Biochemist: The target is ADP-ribosyl-(dinitrogen reductase) hydrolase from Xanthomonadales: MIIPEPILAKIGTASHGNVSRREVEECFFNNAGRYATDTRPEHRSHGGSPTYWFVAETNHRRLLKIMFVRDGQDIHLKSAYPAAVHVAELFNRKTK

The starting nanobody, numbered sequentially along its chain, is: QVQLQESGGGLVQAGGSLRLSCAASGNIFNIYETGWYRQAPGKERELVASIRVLGITNYADSVKGRFTISRDNAKNTVYLQMNSLKPEDTAVYYCAAELNVNPYIPRSPRPVFDYWGQGTQVTVSS

The predicted pose of the binder on its target:
Amino acid sequence: MIIPEPILAKIGTASHGNVSRREVEECFFNNAGRYATDTRPEHRSHGGSPTYWFVAETNHRRLLKIMFVRDGQDIHLKSAYPAAVHVAELFNRKTK
Amino acid sequence: QVQLQESGGGLVQAGGSLRLSCAASGNIFNIYETGWYRQAPGKERELVASIRVLGITNYADSVKGRFTISRDNAKNTVYLQMNSLKPEDTAVYYCAAELNVNPYIPRSPRPVFDYWGQGTQVTVSS
């Protein structure tokens, strides 16, 4: 997993919930590989690649929404921030 | 702001089954975790089972394999299916809920339940 330095700095701010690299890693581990796809055109990367997302808990029971893109075998983090309950419920519905 | 109403308690013979229901009403959109606690006479209240919004469940060792917690999101109801009941399961059963009021704040390691129902009696006769 690749977390670009600008992304790491952004998610670590108070306005984005003080999300650390460790918390992102915990969420990927706790997620067990289930992802939803954001197919909205305004959220596609250049070249039309979809953004994947999921909701998972950190090891301290904090719900995070994680957004990433794939580039070959690499995962590039796009965003991570605290998730509301309704976002977690949406994720459950999309990935059951 | 959240009301919890238990139902389904009663008297049952050992080896029997009951299903408890916990219906949530009011401002329910922030419920992160719902749990069942029980308190027998002369004992401390103990967690029996819980379910979190992502579907993670926990069970007390004394009920594992016999009790199953589940959630029906369409009805805003959490169920506790209790099978193979024993006299030692006799207690008042309470439903409780923890909210995700501020998702920017990390949670304590243990649940802190904000809302409690009034309880429902379960009595298991030999």

Structural biologist: All the structures and changes in binding discussed here are predicted, not measured.

Biochemist: Does V53K favour binding or disfavour it?

Structural biologist: It strongly disfavours it, by prediction. Val53, in the binder's CDR2, rests against target Leu63, Ala88 and Glu89 and makes a backbone hydrogen bond to target Asn92. With lysine, no reliable binding pose emerges. A long, charged side chain probably suits this spot less than a compact, nonpolar one, so the starting sequence remains the working design.

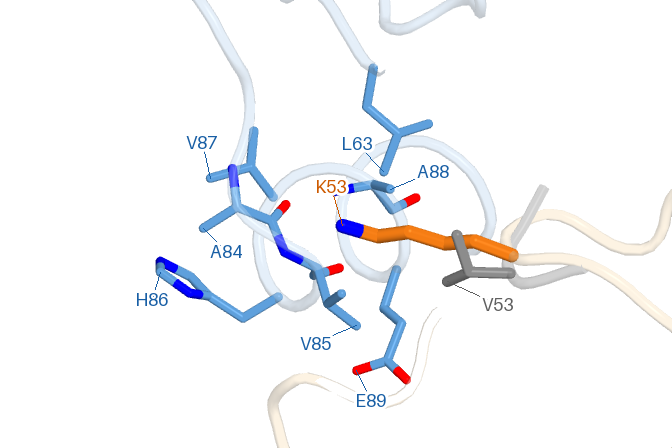
V53K is overlaid on the earlier pose, with the old side chain gray, the new one orange and target residues, including Leu63, Ala88 and Glu89, blue. In every panel, a dashed line is a polar contact in that particular model; the text goes by what most predictions agree on, which may be fewer bonds.

Biochemist: Should L54Y go forward into affinity maturation?

Structural biologist: No; it is predicted to undermine binding severely. Leu54 in CDR2 nestles among target Val55, Ala56, Leu63 and Ala88, all nonpolar. The tyrosine variant cannot be placed with confidence, which suggests that this patch prefers leucine's branched aliphatic shape.

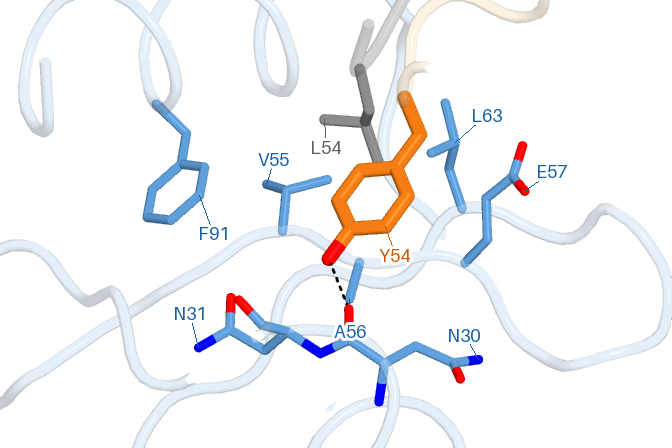
L54Y is shown with target residues including Val55, Ala56 and Leu63.

Biochemist: Is binding lower or higher after L54H?

Structural biologist: Much lower, as modelled. Histidine puts a polar ring where the binder's leucine meets that nonpolar patch, and the complex becomes uncertain. Both shape and polarity may count against it.

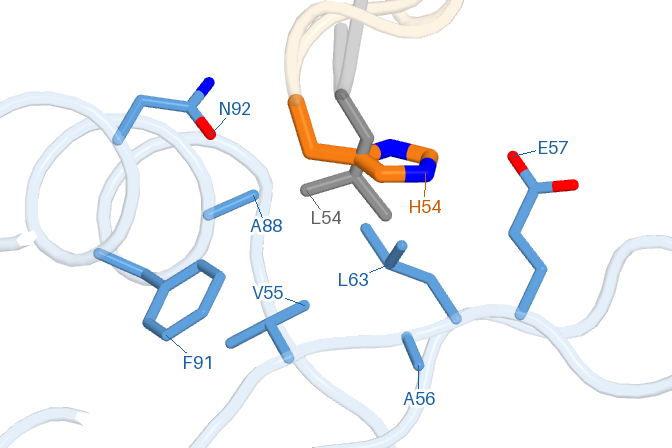
L54H appears with target Val55, Leu63 and Ala88.

Biochemist: What is your best estimate: does I105V strengthen, weaken or preserve binding?

Structural biologist: Preserves it, by this estimate. Ile105 in CDR3 has no lasting contact with the target, and valine only grazes target Arg62. Trimming it seems to matter little, and the working design keeps isoleucine.

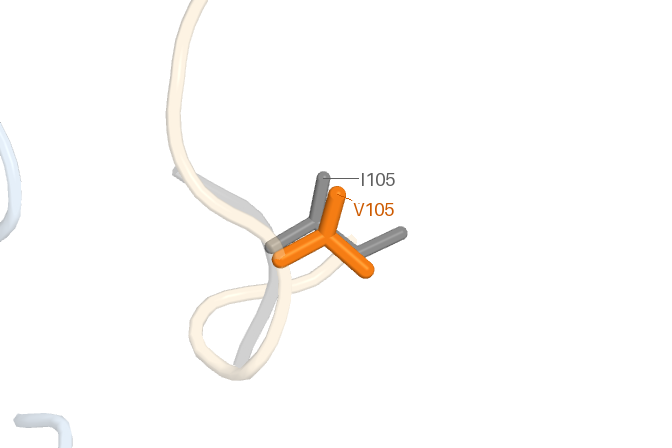
I105V is shown with no target residue close enough to draw.

Biochemist: I'm deciding whether to order E98A. Does it bind better or worse than the working design?

Structural biologist: Neither; predicted binding is about the same. Glu98 in CDR3 forms a salt bridge with target Arg61, which alanine gives up. The binder's Ser108 also loses its backbone hydrogen bond to that arginine. In possible compensation, binder Arg107 no longer holds a like charge near it, binder Arg52 packs against it, and binder Pro109 meets target His60. Glu98 stays.

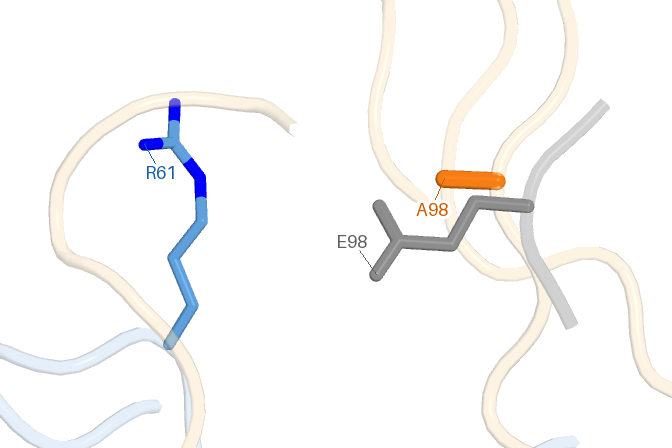
E98A is shown beside target Arg61.

Biochemist: Might you tell me whether V53F makes this a weaker binder?

Structural biologist: Yes, far weaker in the prediction. Valine's fit against target Leu63, Ala88 and Glu89 gives way to no dependable pose. Phenylalanine is nonpolar yet fails as lysine does, so I infer that size matters at this CDR2 position.

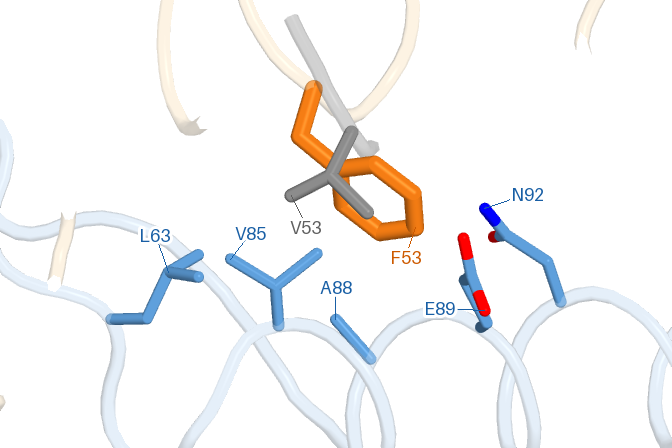
V53F appears with target Leu63, Val85, Ala88, Glu89 and Asn92.

Biochemist: Does L54W favour binding or disfavour it?

Structural biologist: It heavily disfavours predicted binding. With tryptophan, the nanobody has no convincing placement. The large, flat indole probably cannot reproduce leucine's fit between the target's strand residues and Ala88 on its helix.

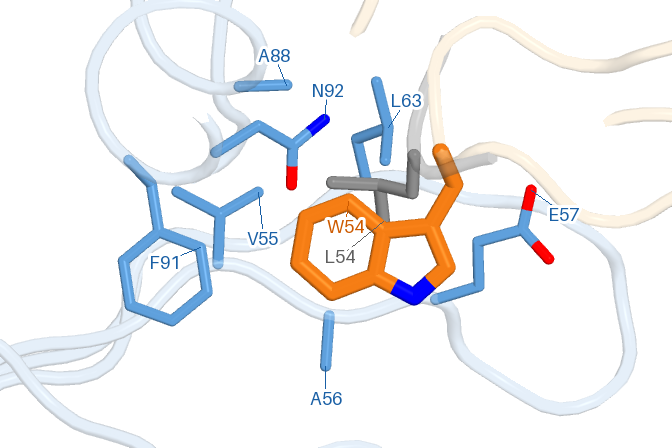
L54W is shown with target Val55, Leu63, Ala88 and Phe91.

Biochemist: Should N58K go forward?

Structural biologist: Yes; it is predicted to boost binding, and it joins the working design. Neither asparagine nor lysine at this CDR2 position makes a steady contact with the target. Elsewhere, binder Val53 gains packing against target Val85, while binder Arg107 loses a hydrogen bond to the backbone of target Arg61. These shifts don't clearly explain the gain.

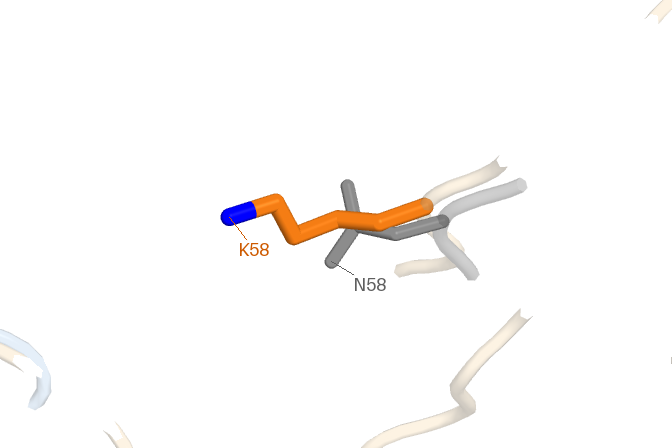
N58K is shown with no target residue within drawing range.

Biochemist: Is binding lower or higher after I56H?

Structural biologist: Lower, by prediction, so isoleucine stays. Ile56 in CDR2 lies against target Glu57, which histidine hardly reaches. Binder Val53 loses target Val85, binder Pro103 loses target Ala83, and binder Arg52 comes near the like charge of target Arg61. New packing of binder Leu54 on target Glu57 and binder Asn100 on target Val85 apparently doesn't make up for that.

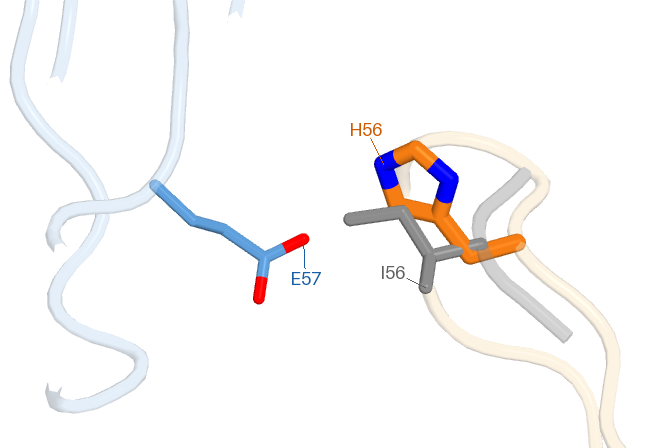
I56H is shown beside target Glu57.

Biochemist: Would you estimate that R110W strengthens, weakens or preserves binding?

Structural biologist: Preserves it, as computed. Arg110 in CDR3 only brushes target Arg61, and tryptophan makes a backbone hydrogen bond to it. Such a bond needs no indole ring, which may be why the substitution adds nothing. It isn't kept.

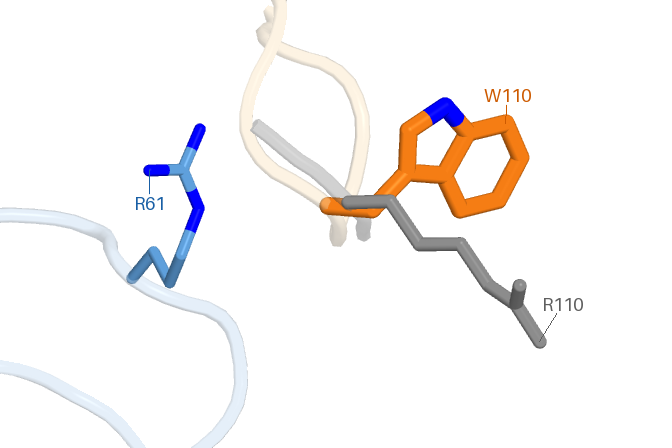
R110W appears with target Arg61.

Biochemist: I'm considering ordering L54R. Does it bind better or worse than the working design?

Structural biologist: Worse; predicted binding drops sharply, and no trustworthy pose remains. The binder's leucine covers target Val55, Ala56, Leu63 and Ala88, and burying a long, charged side chain among them would presumably be costly.

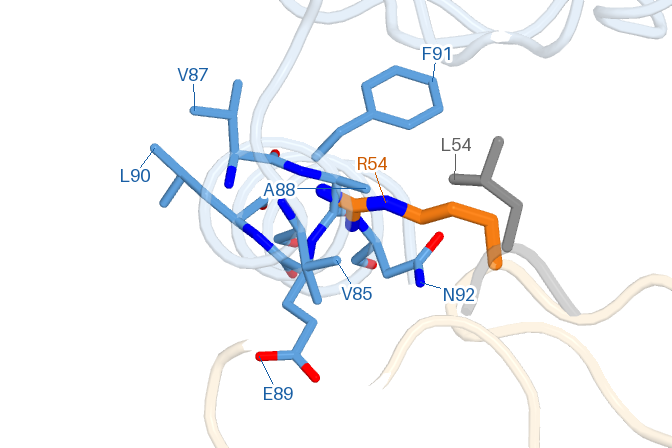
L54R is overlaid on the earlier pose, with target Val85, Ala88, Glu89 and Asn92.

Biochemist: I was wondering whether Y104Q makes the binder weaker.

Structural biologist: Yes, it is expected to be weaker. Tyr104 in CDR3 lies across target His16, Gly17 and Pro82, and glutamine retains only Gly17 of these. Binder Pro103 also loses its packing on target Ala83. There are gains: binder Gln104 and Pro103 make backbone hydrogen bonds to target Arg62, binder Tyr32 bonds to the backbone of target Arg61, and binder Asn100 meets target Val85. The broad aromatic contact seems to be worth more, so tyrosine stays.

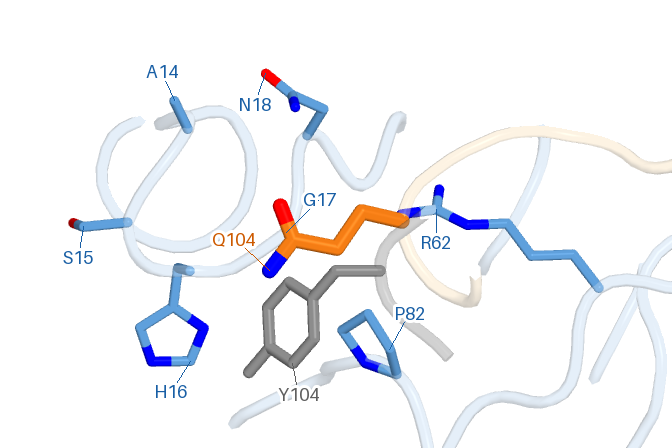
Y104Q is shown with target His16, Gly17, Arg62 and Pro82.

Biochemist: Does R107P favour binding or disfavour it?

Structural biologist: It favours predicted binding and enters the working design. Arg107 in CDR3 packs against target Arg61, bringing two positive charges together. Proline keeps that packing without the charge and also reaches target Arg62. Binder Tyr32 gains a hydrogen bond to the backbone of target Arg61, and the binder's framework Asn73 gains one to target Glu89. Less repulsion and a stiffer loop are both plausible causes, and this round cannot separate them.

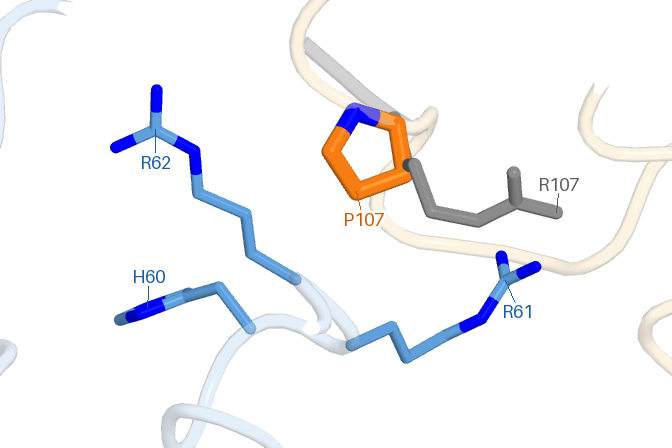
R107P appears with target His60, Arg61 and Arg62.

Biochemist: Should N100M be included in affinity maturation?

Structural biologist: It's optional; modelled binding seems unaffected. Asn100 in CDR3 skims target Leu63 and Val85, whereas methionine packs against both. However, binder Val53 loses its contact with target Val85, so one contact may simply replace another. The working design keeps asparagine.

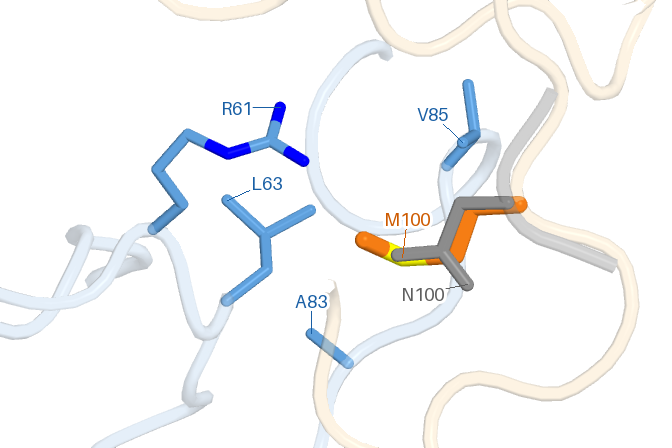
N100M is shown with target Arg61, Leu63, Ala83 and Val85.

Biochemist: Is binding lower or higher after L54N?

Structural biologist: Far lower, by prediction, with no well-defined complex. Asparagine is close to leucine in size, so excess bulk cannot explain every loss at this CDR2 position. The target patch around Val55 and Leu63 appears to need both leucine's shape and its hydrocarbon character.

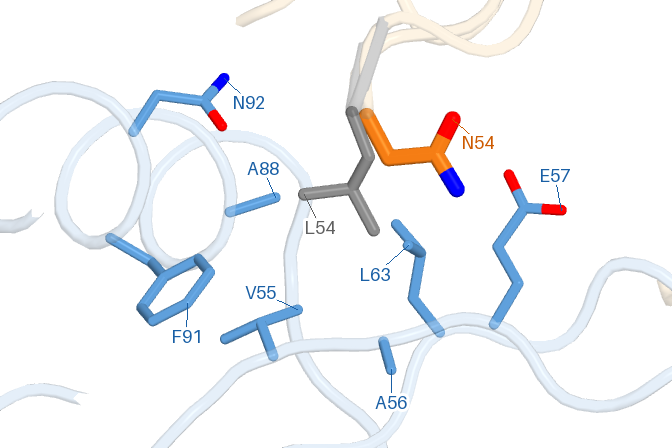
L54N is overlaid on the earlier pose, with target Val55, Ala56, Leu63 and Ala88.

Biochemist: What is your estimate for P111G: is binding strengthened, weakened or preserved?

Structural biologist: Preserved, by this estimate. Pro111 in CDR3 leans on target Arg61, while glycine makes no steady contact. Binder Pro107 also loses target Arg62, and binder Arg110 loses its backbone hydrogen bond to target Arg61. A new hydrogen bond from binder Tyr104 to the backbone of target Ser15 may offset this. Proline stays.

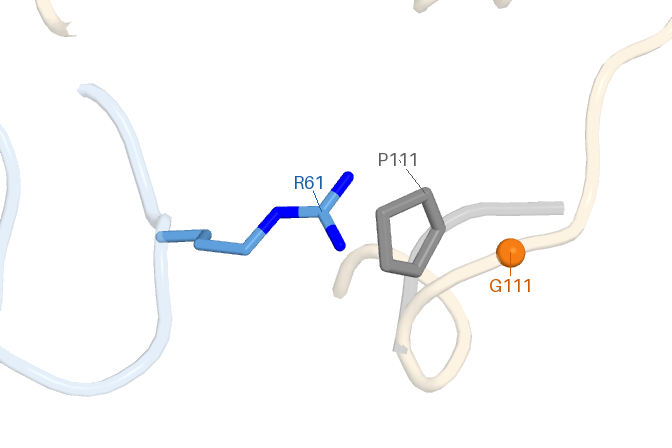
P111G is shown beside target Arg61.

Biochemist: If I order N100L, should I expect better or worse binding?

Structural biologist: Neither; it is predicted to be about the same. Like methionine, leucine turns asparagine's light touch on target Leu63 and Val85 into packing, but binder Val53 now loses both. At target Arg61, binder Arg52 gains packing and binder Arg110 loses its backbone hydrogen bond. Binder positions 53 and 100 may compete for one surface, and the substitution is left out.

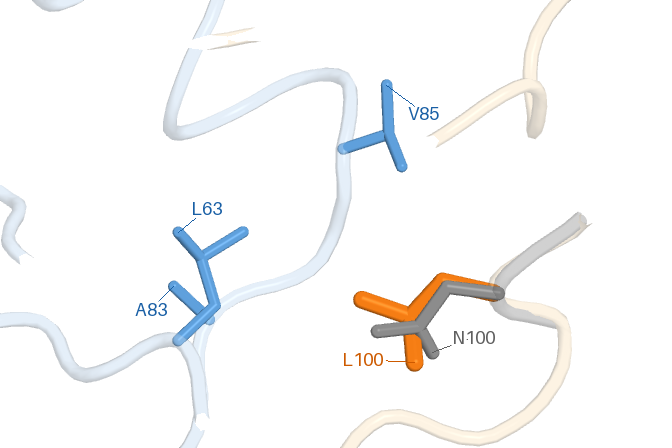
N100L appears with target Leu63, Ala83 and Val85.

Biochemist: Could you tell me whether S108A weakens the binder?

Structural biologist: Not weaker, just equivalent in the prediction. Serine and alanine at this CDR3 position both make a backbone hydrogen bond to target Arg61, so the hydroxyl looks dispensable. The working design is unchanged.

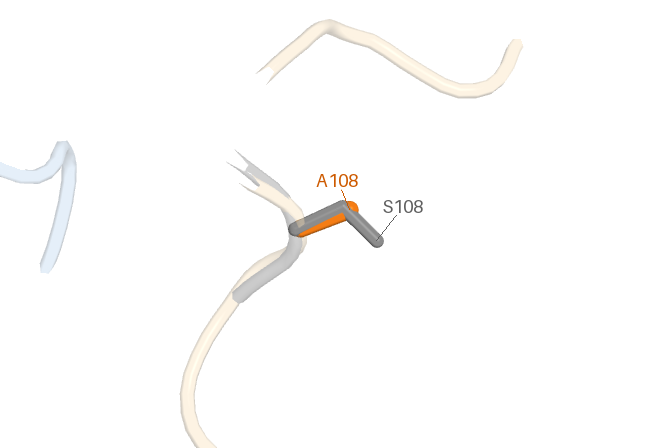
S108A is shown with no target residue near enough to draw.

Biochemist: Does P103G favour binding or disfavour it?

Structural biologist: It strongly disfavours it, as modelled. Pro103 in CDR3 sits against target Pro82, Ala83 and Ala84, whereas glycine only grazes target Arg62, Pro82 and Ala83. Neighbouring binder Tyr104 loses target His16 and Gly17, and binder Asn73 loses its hydrogen bond to target Glu89. Proline probably both supplies a packing surface and holds the loop so that the tyrosine can land, and it stays.

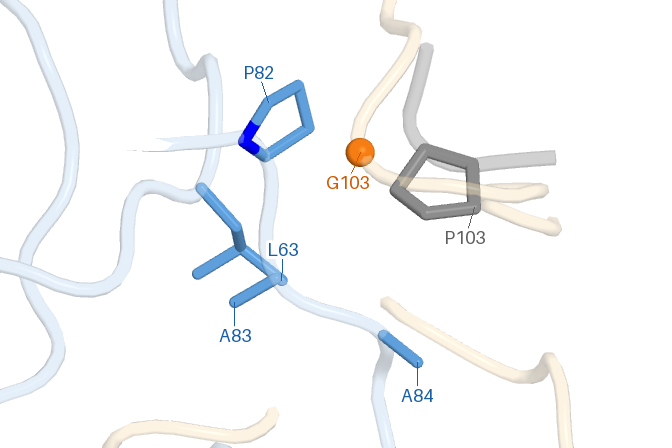
P103G is shown with target Leu63, Pro82, Ala83 and Ala84.

Biochemist: Which design comes out best overall?

Structural biologist: The one carrying N58K+R107P, which has a confidently modelled interface and is predicted to bind far better than the start: QVQLQESGGGLVQAGGSLRLSCAASGNIFNIYETGWYRQAPGKERELVASIRVLGITKYADSVKGRFTISRDNAKNTVYLQMNSLKPEDTAVYYCAAELNVNPYIPPSPRPVFDYWGQGTQVTVSS

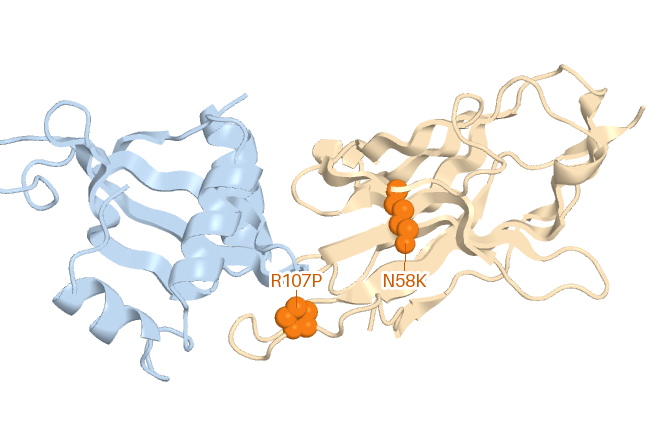
The final complex shows the target in pale blue and the binder in pale orange, with the N58K+R107P side chains as orange spheres.

Biochemist: So what does this target want from a binder?

Structural biologist: The predictions favour a close aliphatic fit from CDR2: a small valine at 53 against target Leu63 and the helix bearing Ala88, and leucine at 54 on target Val55, Ala56, Leu63 and Ala88. Every aromatic, polar or charged replacement tried at these two positions fares far worse. Nearby, binder position 56 does better with isoleucine than histidine against target Glu57.

In CDR3, they favour a rigid proline at 103 on target Pro82 to Ala84, and an aromatic tyrosine at 104 across target His16, Gly17 and Pro82. Glycine at the first and glutamine at the second are best avoided. Beside target Arg61, they prefer proline to a positively charged arginine at binder position 107. Lysine at binder position 58 also helps, for reasons the contacts leave unclear.

Binder Tyr32 and Arg52 make polar contacts with target Glu57, as do binder Arg71 and Asn73 with target Glu89, though no round tests them. The substitutions tried at binder positions 98, 100, 105, 108, 110 and 111 leave predicted binding about the same, so an extra contact alone is no promise of improvement. The predictions favour keeping the CDR2 valine–leucine pair and the CDR3 proline–tyrosine pair intact while exploring around them.